Side-chain replacements in a nanobody against ribosomal protein uS15

The target is bacterial small ribosomal subunit protein uS15: MEKARKEQLIREYATHEGDTGSPEVQVALLTERINHLNEHLKEHKKDHHSRRGLLMMVGKRRGLLNYLKEHDIERYRSLIKRLGLRK

The starting nanobody is: QVQLQESGGGLVQAGGSLRLSCTTSGFISSTDVVSWFRQAPGEEREFVGAIILKYDLTDYADSVKGRFTISRDNAKNTFYLQMNSLKTEDTAVYYCAKQDDEYGGRRPENYDYWGQGTQVTVSS

Predicted starting complex, target first:
């Protein structure tokens, strides 16, 4: 992920001034990386290293979403809506 | 709500093969995760493998990797566990389970819906 894009996502999903590590920011960054890697794998279906990486990132994102859901349901609902993670 | 029903368990000799089925009722989203777990007497439920529908990924426990394969019949809302090269240590009750949304890992508490289980017995 490009540095400029990463900084844009951090700024967009920050929950307060200076926020670089909240669940919202981390989930947003993971979602971008997951989407890019998933598209990569459509063209490189035998790249097993990248498939393992995708599996790990999806698991980490779910863990952060579960944490947010358990501790602040309204932030969770807002985040999944903004990212389009539930239909 | 989704209901899950396992079938296909039975008695098989070591080195043999068996295919388990998990028939689902109700809606299965393209973002859902379906997994197999197993439990031997006196032990905790052990992760066997998962199919993550959104990303077309499978994840397997090291103890079964290369021997077991998870697949789906898209038309029939049925998931399969193909078990090859069976060992006596594979003897257990096998459960299918479903997790709403994205894959959250291999732990049983990550799964919202469970079947009743089907017994697999591998004789030496």
């Amino acid at each position: 992920m490009e540095k400029a894009r990463k900084e844009q996502l951090i700024r967009e999903y920050a929950t307060h001034e200076g926020d670089t590590g909240s669940p919202e920011v981390q989930v947003a960054l993971l979602t971008e990386r997951i989407n890019h890697l998933n598209e990569h794998l459509k063209e490189h279906k035998k790249d097993h290293h990248s498939r393992r990486g995708l599996l790990m990132m999806v698991g980490k994102r779910r863990g952060l979403l579960n944490y947010l859901k358990e501790h602040d349901i309204e932030r969770y609902r807002s985040l999944i809506k903004r990212l389009g993670l539930r239909k | 709500q989704v209901q899950l029903q396992e079938s296909g368990g039975g008695l098989v000799q070591a080195g043999g093969s068996l295919r388990l089925s998990c028939t689902t009722s109700g809606f299965i989203s393209s973002t859902d995760v379906v997994s197999w777990f197993r439990q031997a007497p006196g032990e905790e439920r052990e992760f066997v493998g998962a199919i993550i529908l959104k990303y077309d990924l499978t994840d397997y426990a090291d103890s079964v990797k290369g021997r077991f394969t998870i697949s789906r019949d898209n038309a029939k809302n049925t998931f399969y566990l193909q078990m090859n090269s069976l060992k006596t240590e594979d003897t257990a009750v096998y459960y299918c389970a479903k997790q709403d949304d994205e894959y959250g890992g291999r732990r049983p508490e990550n799964y919202d819906y469970w079947g009743q289980g089907t017994q697999v017995t591998v004789s030496s």

All structures and binding effects here are model predictions, not experimental findings.

Step 1. Numbering each chain sequentially, what follows from replacing Q with N at position 99 and E with D at position 102, both in the binder's CDR3?

Prediction: The pair is computed to be unfavorable, so the starting design remains the incumbent. Q99 only grazes target R62, while E102 rests against target V58, forms a salt bridge with R61 and makes a backbone hydrogen bond to R62. The variant cannot be placed reliably. A shorter acid may struggle to reach R61, but the two effects are not separated.

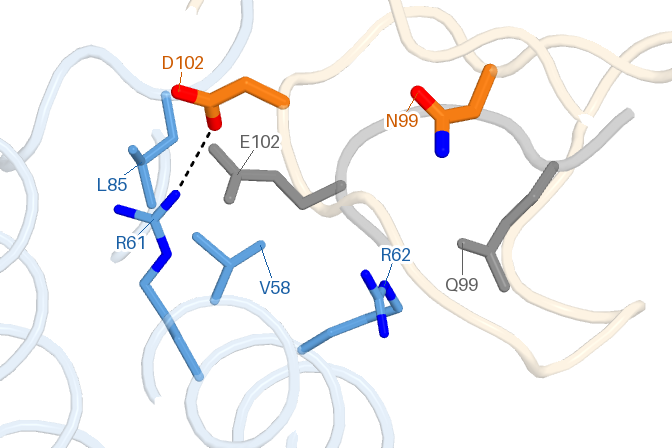
Q to N at position 99 and E to D at position 102, with old side chains gray, new ones orange, and target V58, R61, R62 and L85 blue. Throughout, dashed lines are the polar contacts of just the one model drawn; only those that persist from model to model count as bonds in the text.

Step 2. How does L to F at position 57, in CDR2, fare?

Prediction: Predicted binding is weaker. L57 nestles against target R51, L54 and L55. A rigid ring may fit this patch poorly, although there is no dependable pose to confirm it.

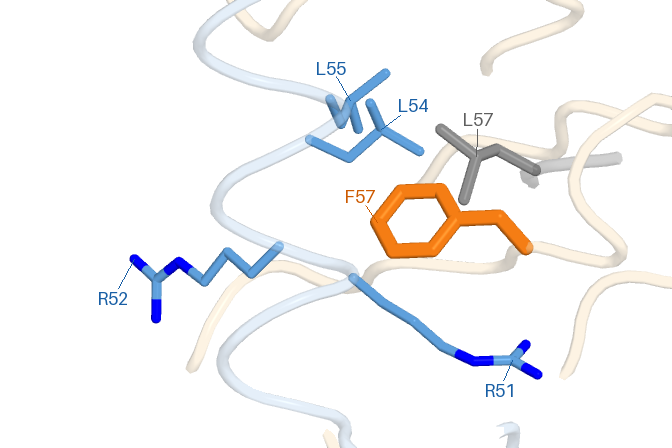
L to F at position 57, with target R51, R52, L54 and L55.

Step 3. What about Y to F at position 55 with D to N at position 59, both in CDR2?

Prediction: The variant is inferior by the score. Y55 lies against target I34, N38, L54 and V58 and hydrogen bonds to R61, while D59 touches target L55. The replacements remove a hydroxyl and a negative charge, and the binding geometry becomes uncertain. Either loss could be responsible.

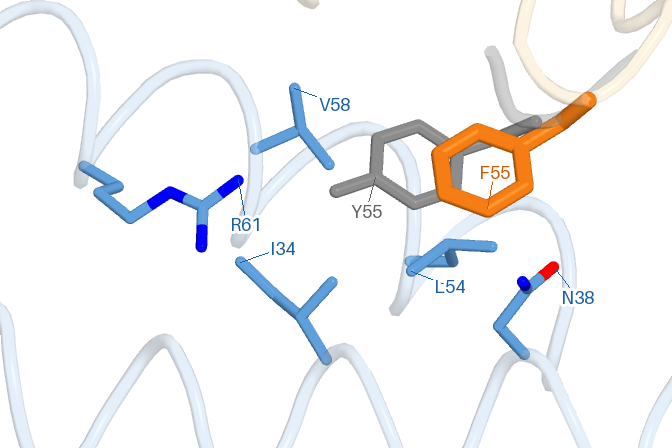
Y to F at position 55, laid onto the earlier pose, with target I34, N38, L54, V58 and R61.

Step 4. What does G to Q at position 104, in CDR3, do?

Prediction: It is computed to be unfavorable. G104 just brushes target R62, and the glutamine variant has no trustworthy placement. The loop may need glycine's small size or backbone freedom.

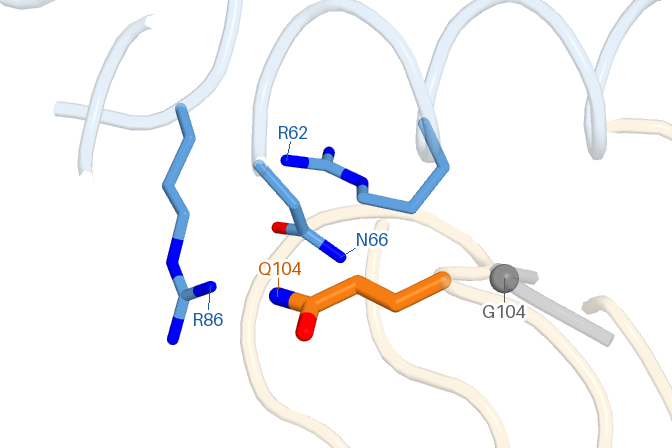
G to Q at position 104, with target R62, N66 and R86.

Step 5. How does E to Q at position 102 compare with the incumbent?

Prediction: Predicted binding is weaker, and no clear pose emerges. Glutamine keeps the length of glutamate but cannot form its salt bridge with target R61, which suggests that the charge matters.

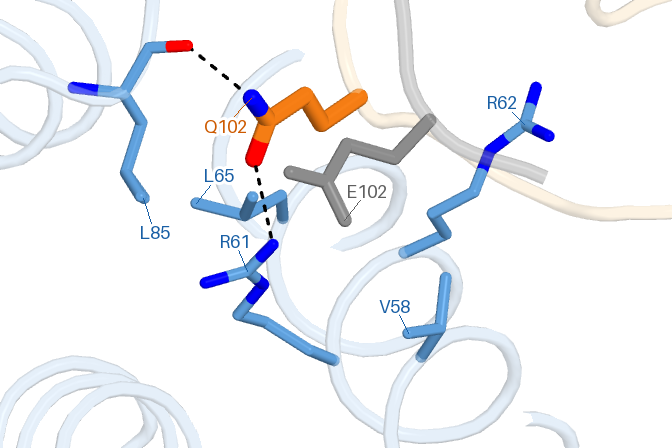
E to Q at position 102, with target V58, R61, R62, L65 and L85.

Step 6. What is the effect of R to K at position 107, in CDR3?

Prediction: Predicted binding is essentially unchanged, and the incumbent stays. Neither basic residue makes a lasting contact with the target. Binder E102 loses its packing against target V58, apparently at little cost.

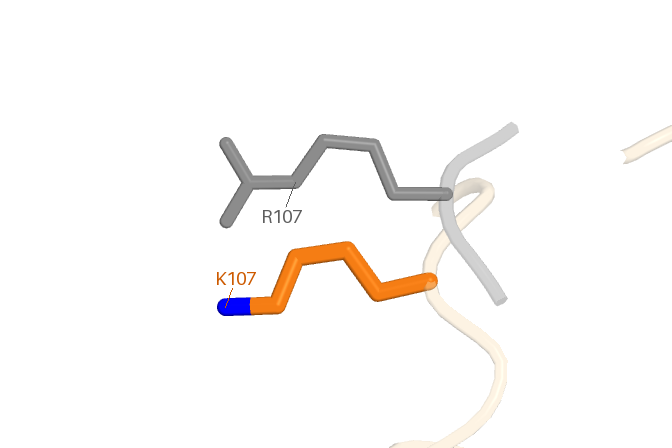
R to K at position 107, with no target residue close enough to draw.

Step 7. What happens with Y to R at position 55?

Prediction: This replacement is inferior by the score. Its contacts cannot be read reliably, but arginine gives up the ring that covers target I34, L54 and V58, and its positive charge may be repelled by target R61.

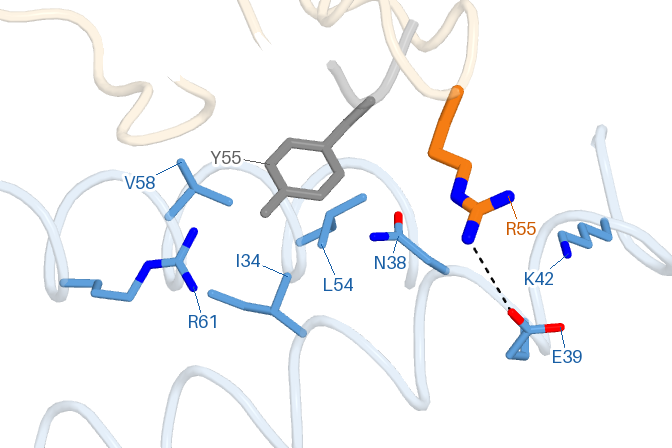
Y to R at position 55, with target residues including I34, N38, L54, V58 and R61.

Step 8. How does E to A at position 102 fare?

Prediction: Alanine is computed to be unfavorable, and the pose is left in doubt. It has neither the reach nor the charge to pair with target R61. Together with the glutamine result, this points to the carboxylate as the useful feature.

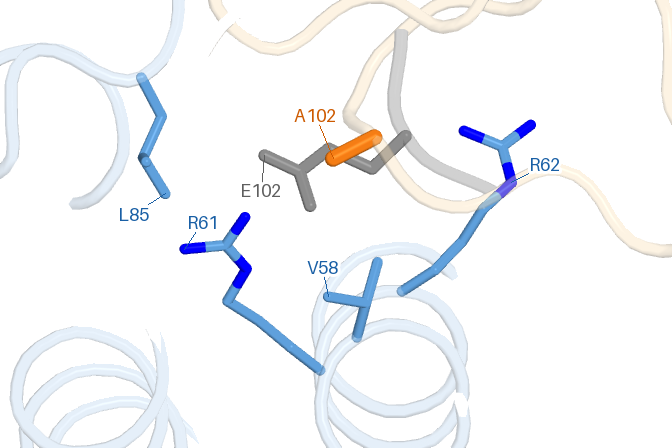
E to A at position 102, with target V58, R61, R62 and L85.

Step 9. What comes of D to I at position 101, in CDR3?

Prediction: Predicted binding weakens. D101 lies against target R86 and forms a salt bridge with it. Isoleucine cannot make that charge pair, a plausible explanation, though the variant has no settled pose to inspect.

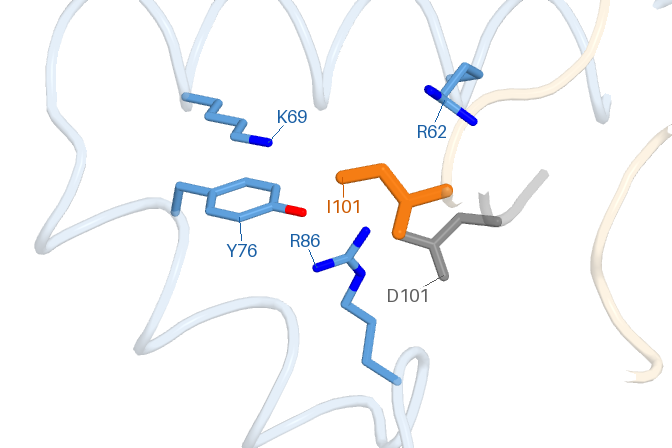
D to I at position 101, laid onto the earlier pose, with target R62, K69, Y76 and R86.

Step 10. What if D to E at position 56, in CDR2, accompanies D to Y at position 100, in CDR3?

Prediction: The pair is computed to be about neutral, so the starting design is still the incumbent. E56 loses the backbone hydrogen bond that D56 makes to target R51. Y100 keeps the backbone bond to target R62, which evidently does not require aspartate, and binder D101 gains contact with target K87. The loss and gain may cancel, or both may be minor.

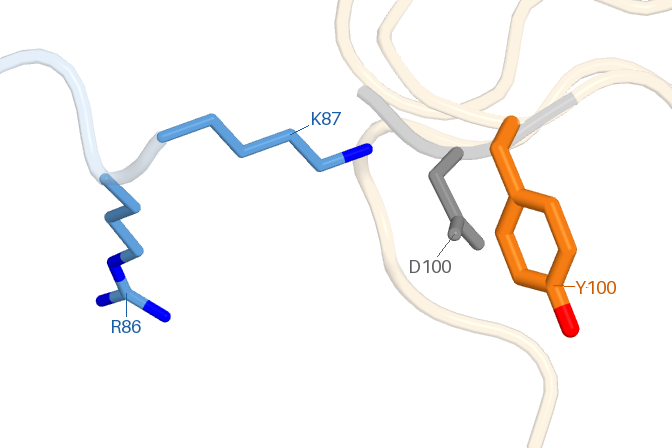
D to Y at position 100, with target R86 and K87.

Step 11. What does G to E at position 105, in CDR3, do?

Prediction: Predicted binding is stronger, and this variant becomes the incumbent. G105 has no persistent contact, whereas E105 rests against target N66, despite the like charge of nearby target E70. The pose also shifts. Binder Y103 leaves target L55 for L65 and L85 and adds a backbone hydrogen bond to N66, while binder E102 stops touching target V58. The benefit may owe as much to this rearrangement as to the glutamate's own contact.

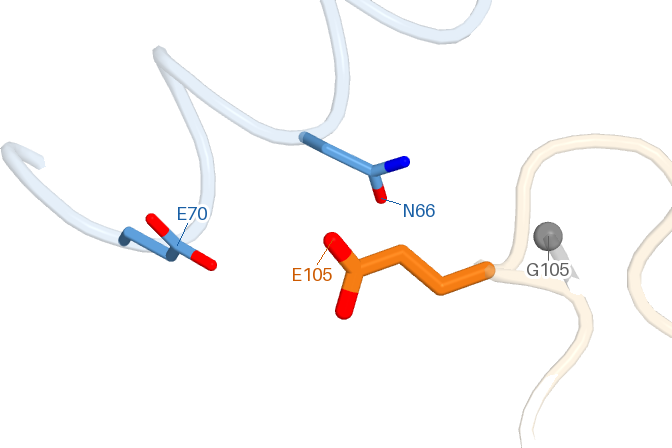
G to E at position 105, with the old binder laid onto the new pose beside target N66 and E70.

Step 12. How do Q to V at position 99 and R to F at position 106, both in CDR3, fare together?

Prediction: The variant is far superior by the score, and both replacements carry forward. Neither Q99 nor V99 steadily engages the target. R106 presses against target R62, bringing two positive charges together. F106 keeps the contact without the repulsion, and binder G104 gains a backbone hydrogen bond to R62. Aromatic rings pair well with arginine, making F106 the likelier contributor, but an indirect effect of V99 cannot be excluded.

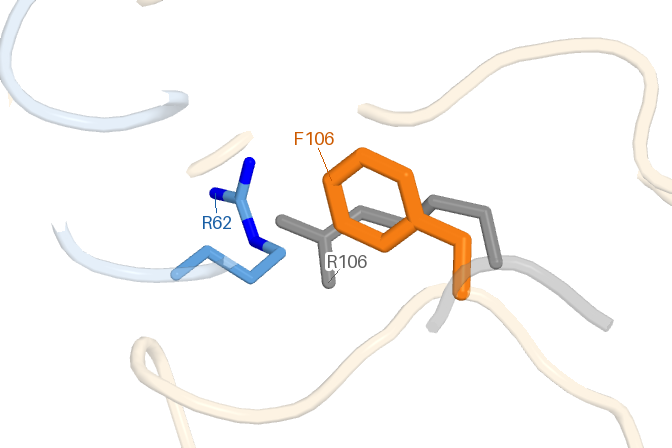
R to F at position 106, with target R62.

Step 13. What is the effect of Y to Q at position 55?

Prediction: It is computed to be strongly unfavorable. In the incumbent, Y55 covers target I34, N38, L54 and V58, hydrogen bonds to R61 and makes a backbone bond to R51. The glutamine variant finds no convincing pose. Its amide can form hydrogen bonds but probably cannot replace the ring's broad surface.

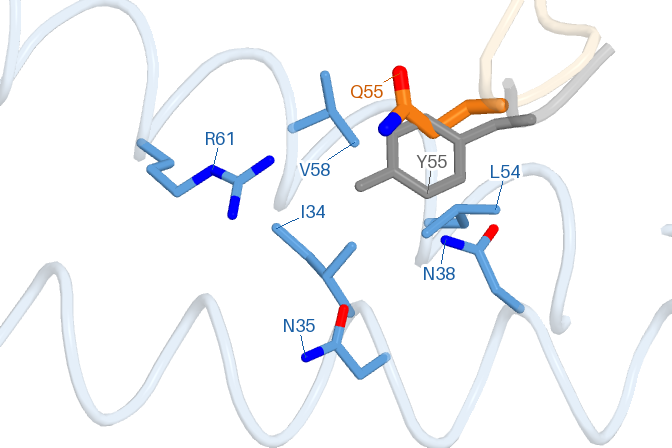
Y to Q at position 55, with target I34, N35, N38, L54, V58 and R61.

Step 14. What about S to A at position 29, in CDR1, with L to V at position 57?

Prediction: Predicted binding is much weaker. Neither residue at position 29 holds a target contact. V57 still meets target L54 and L55 but loses leucine's contact with V58, and a new salt bridge from binder D56 to target R51 does not compensate. Valine's shorter reach is a plausible cause, though it is not tested alone.

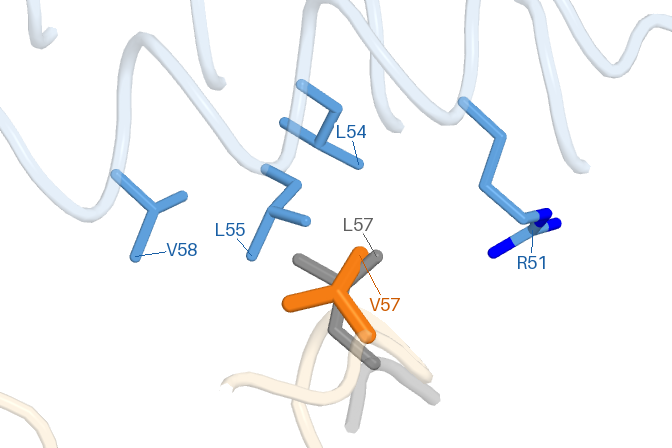
L to V at position 57, with target R51, L54, L55 and V58.

Step 15. What happens with T to M at position 58, in the binder's CDR2?

Prediction: Methionine is computed to be favorable and joins the incumbent. Both side chains merely skim target L55, so the contacts do not explain the gain.

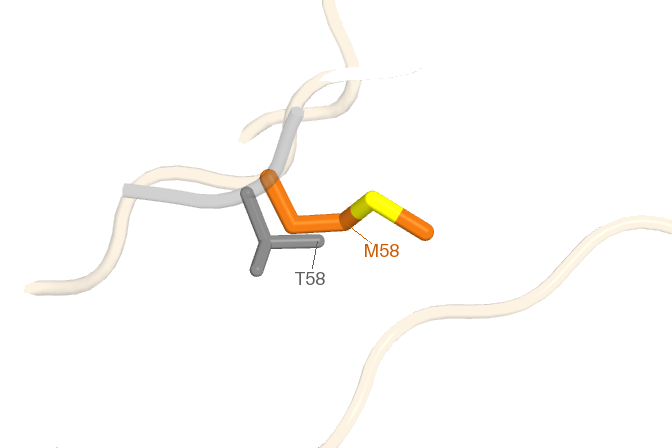
T to M at position 58, with no target residue close enough to draw.

Step 16. How does F to L at position 106 compare with the incumbent?

Prediction: Leucine is far inferior by the score, so F106 stays. L106 still touches target R62, but binder Y103 loses its packing against target R61. Since leucine is also uncharged, avoiding repulsion seems insufficient. The flat ring may suit the arginine better and help position the loop.

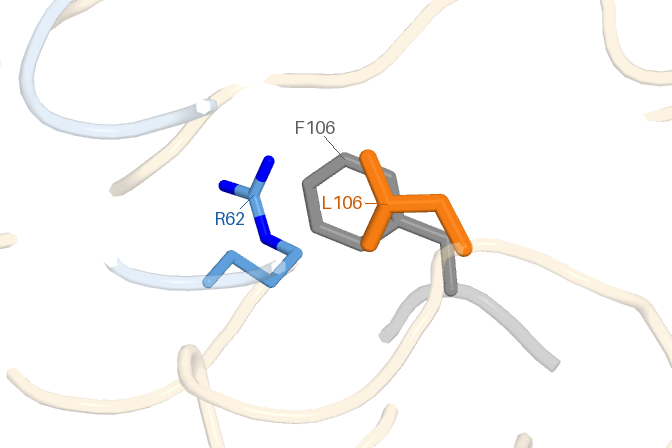
F to L at position 106, with target R62.

The best design overall comes from step 15 and carries T to M at position 58, Q to V at position 99, G to E at position 105 and R to F at position 106. Its predicted binding is far stronger than the starting design's, and its interface is modelled with moderate confidence.

Its sequence is: QVQLQESGGGLVQAGGSLRLSCTTSGFISSTDVVSWFRQAPGEEREFVGAIILKYDLMDYADSVKGRFTISRDNAKNTFYLQMNSLKTEDTAVYYCAKVDDEYGEFRPENYDYWGQGTQVTVSS

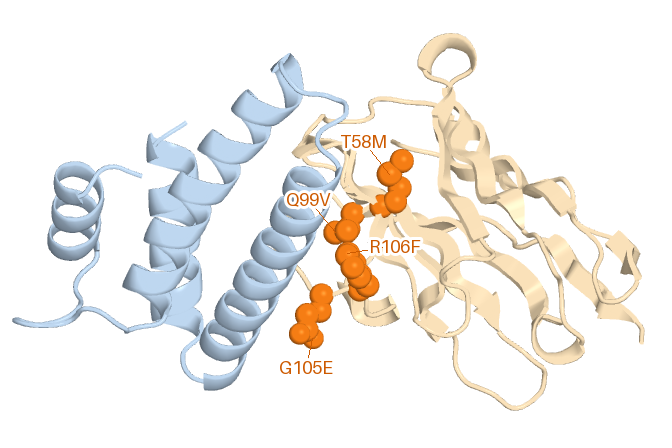
The final complex, with the target pale blue, the binder pale orange and side chains that differ from the start as orange spheres.

Against this target, the predictions favor a binder that covers a hydrophobic helical patch and complements the neighboring arginines. In CDR2, that means tyrosine at position 55, against target I34, N38 and V58 and hydrogen bonded to R61, and leucine at position 57, spanning target L54, L55 and V58. Methionine is preferred to threonine at binder position 58, for unclear reasons.

In CDR3, they favor glutamate at position 102 for target R61, glycine at 104 and an aromatic ring at 106 for target R62, and glutamate at 105 beside target N66. In the final model, binder Y103 also lies against target R61, L65 and I80, and binder R107 forms a salt bridge with target E70, though neither is tested in that pose. The predictions argue against giving up the rings at 55 and 106, removing the acids at 101 and 102 (as judged in the starting design), changing the side-chain size at 57 or 104, and probably placing a positive charge beside target R62.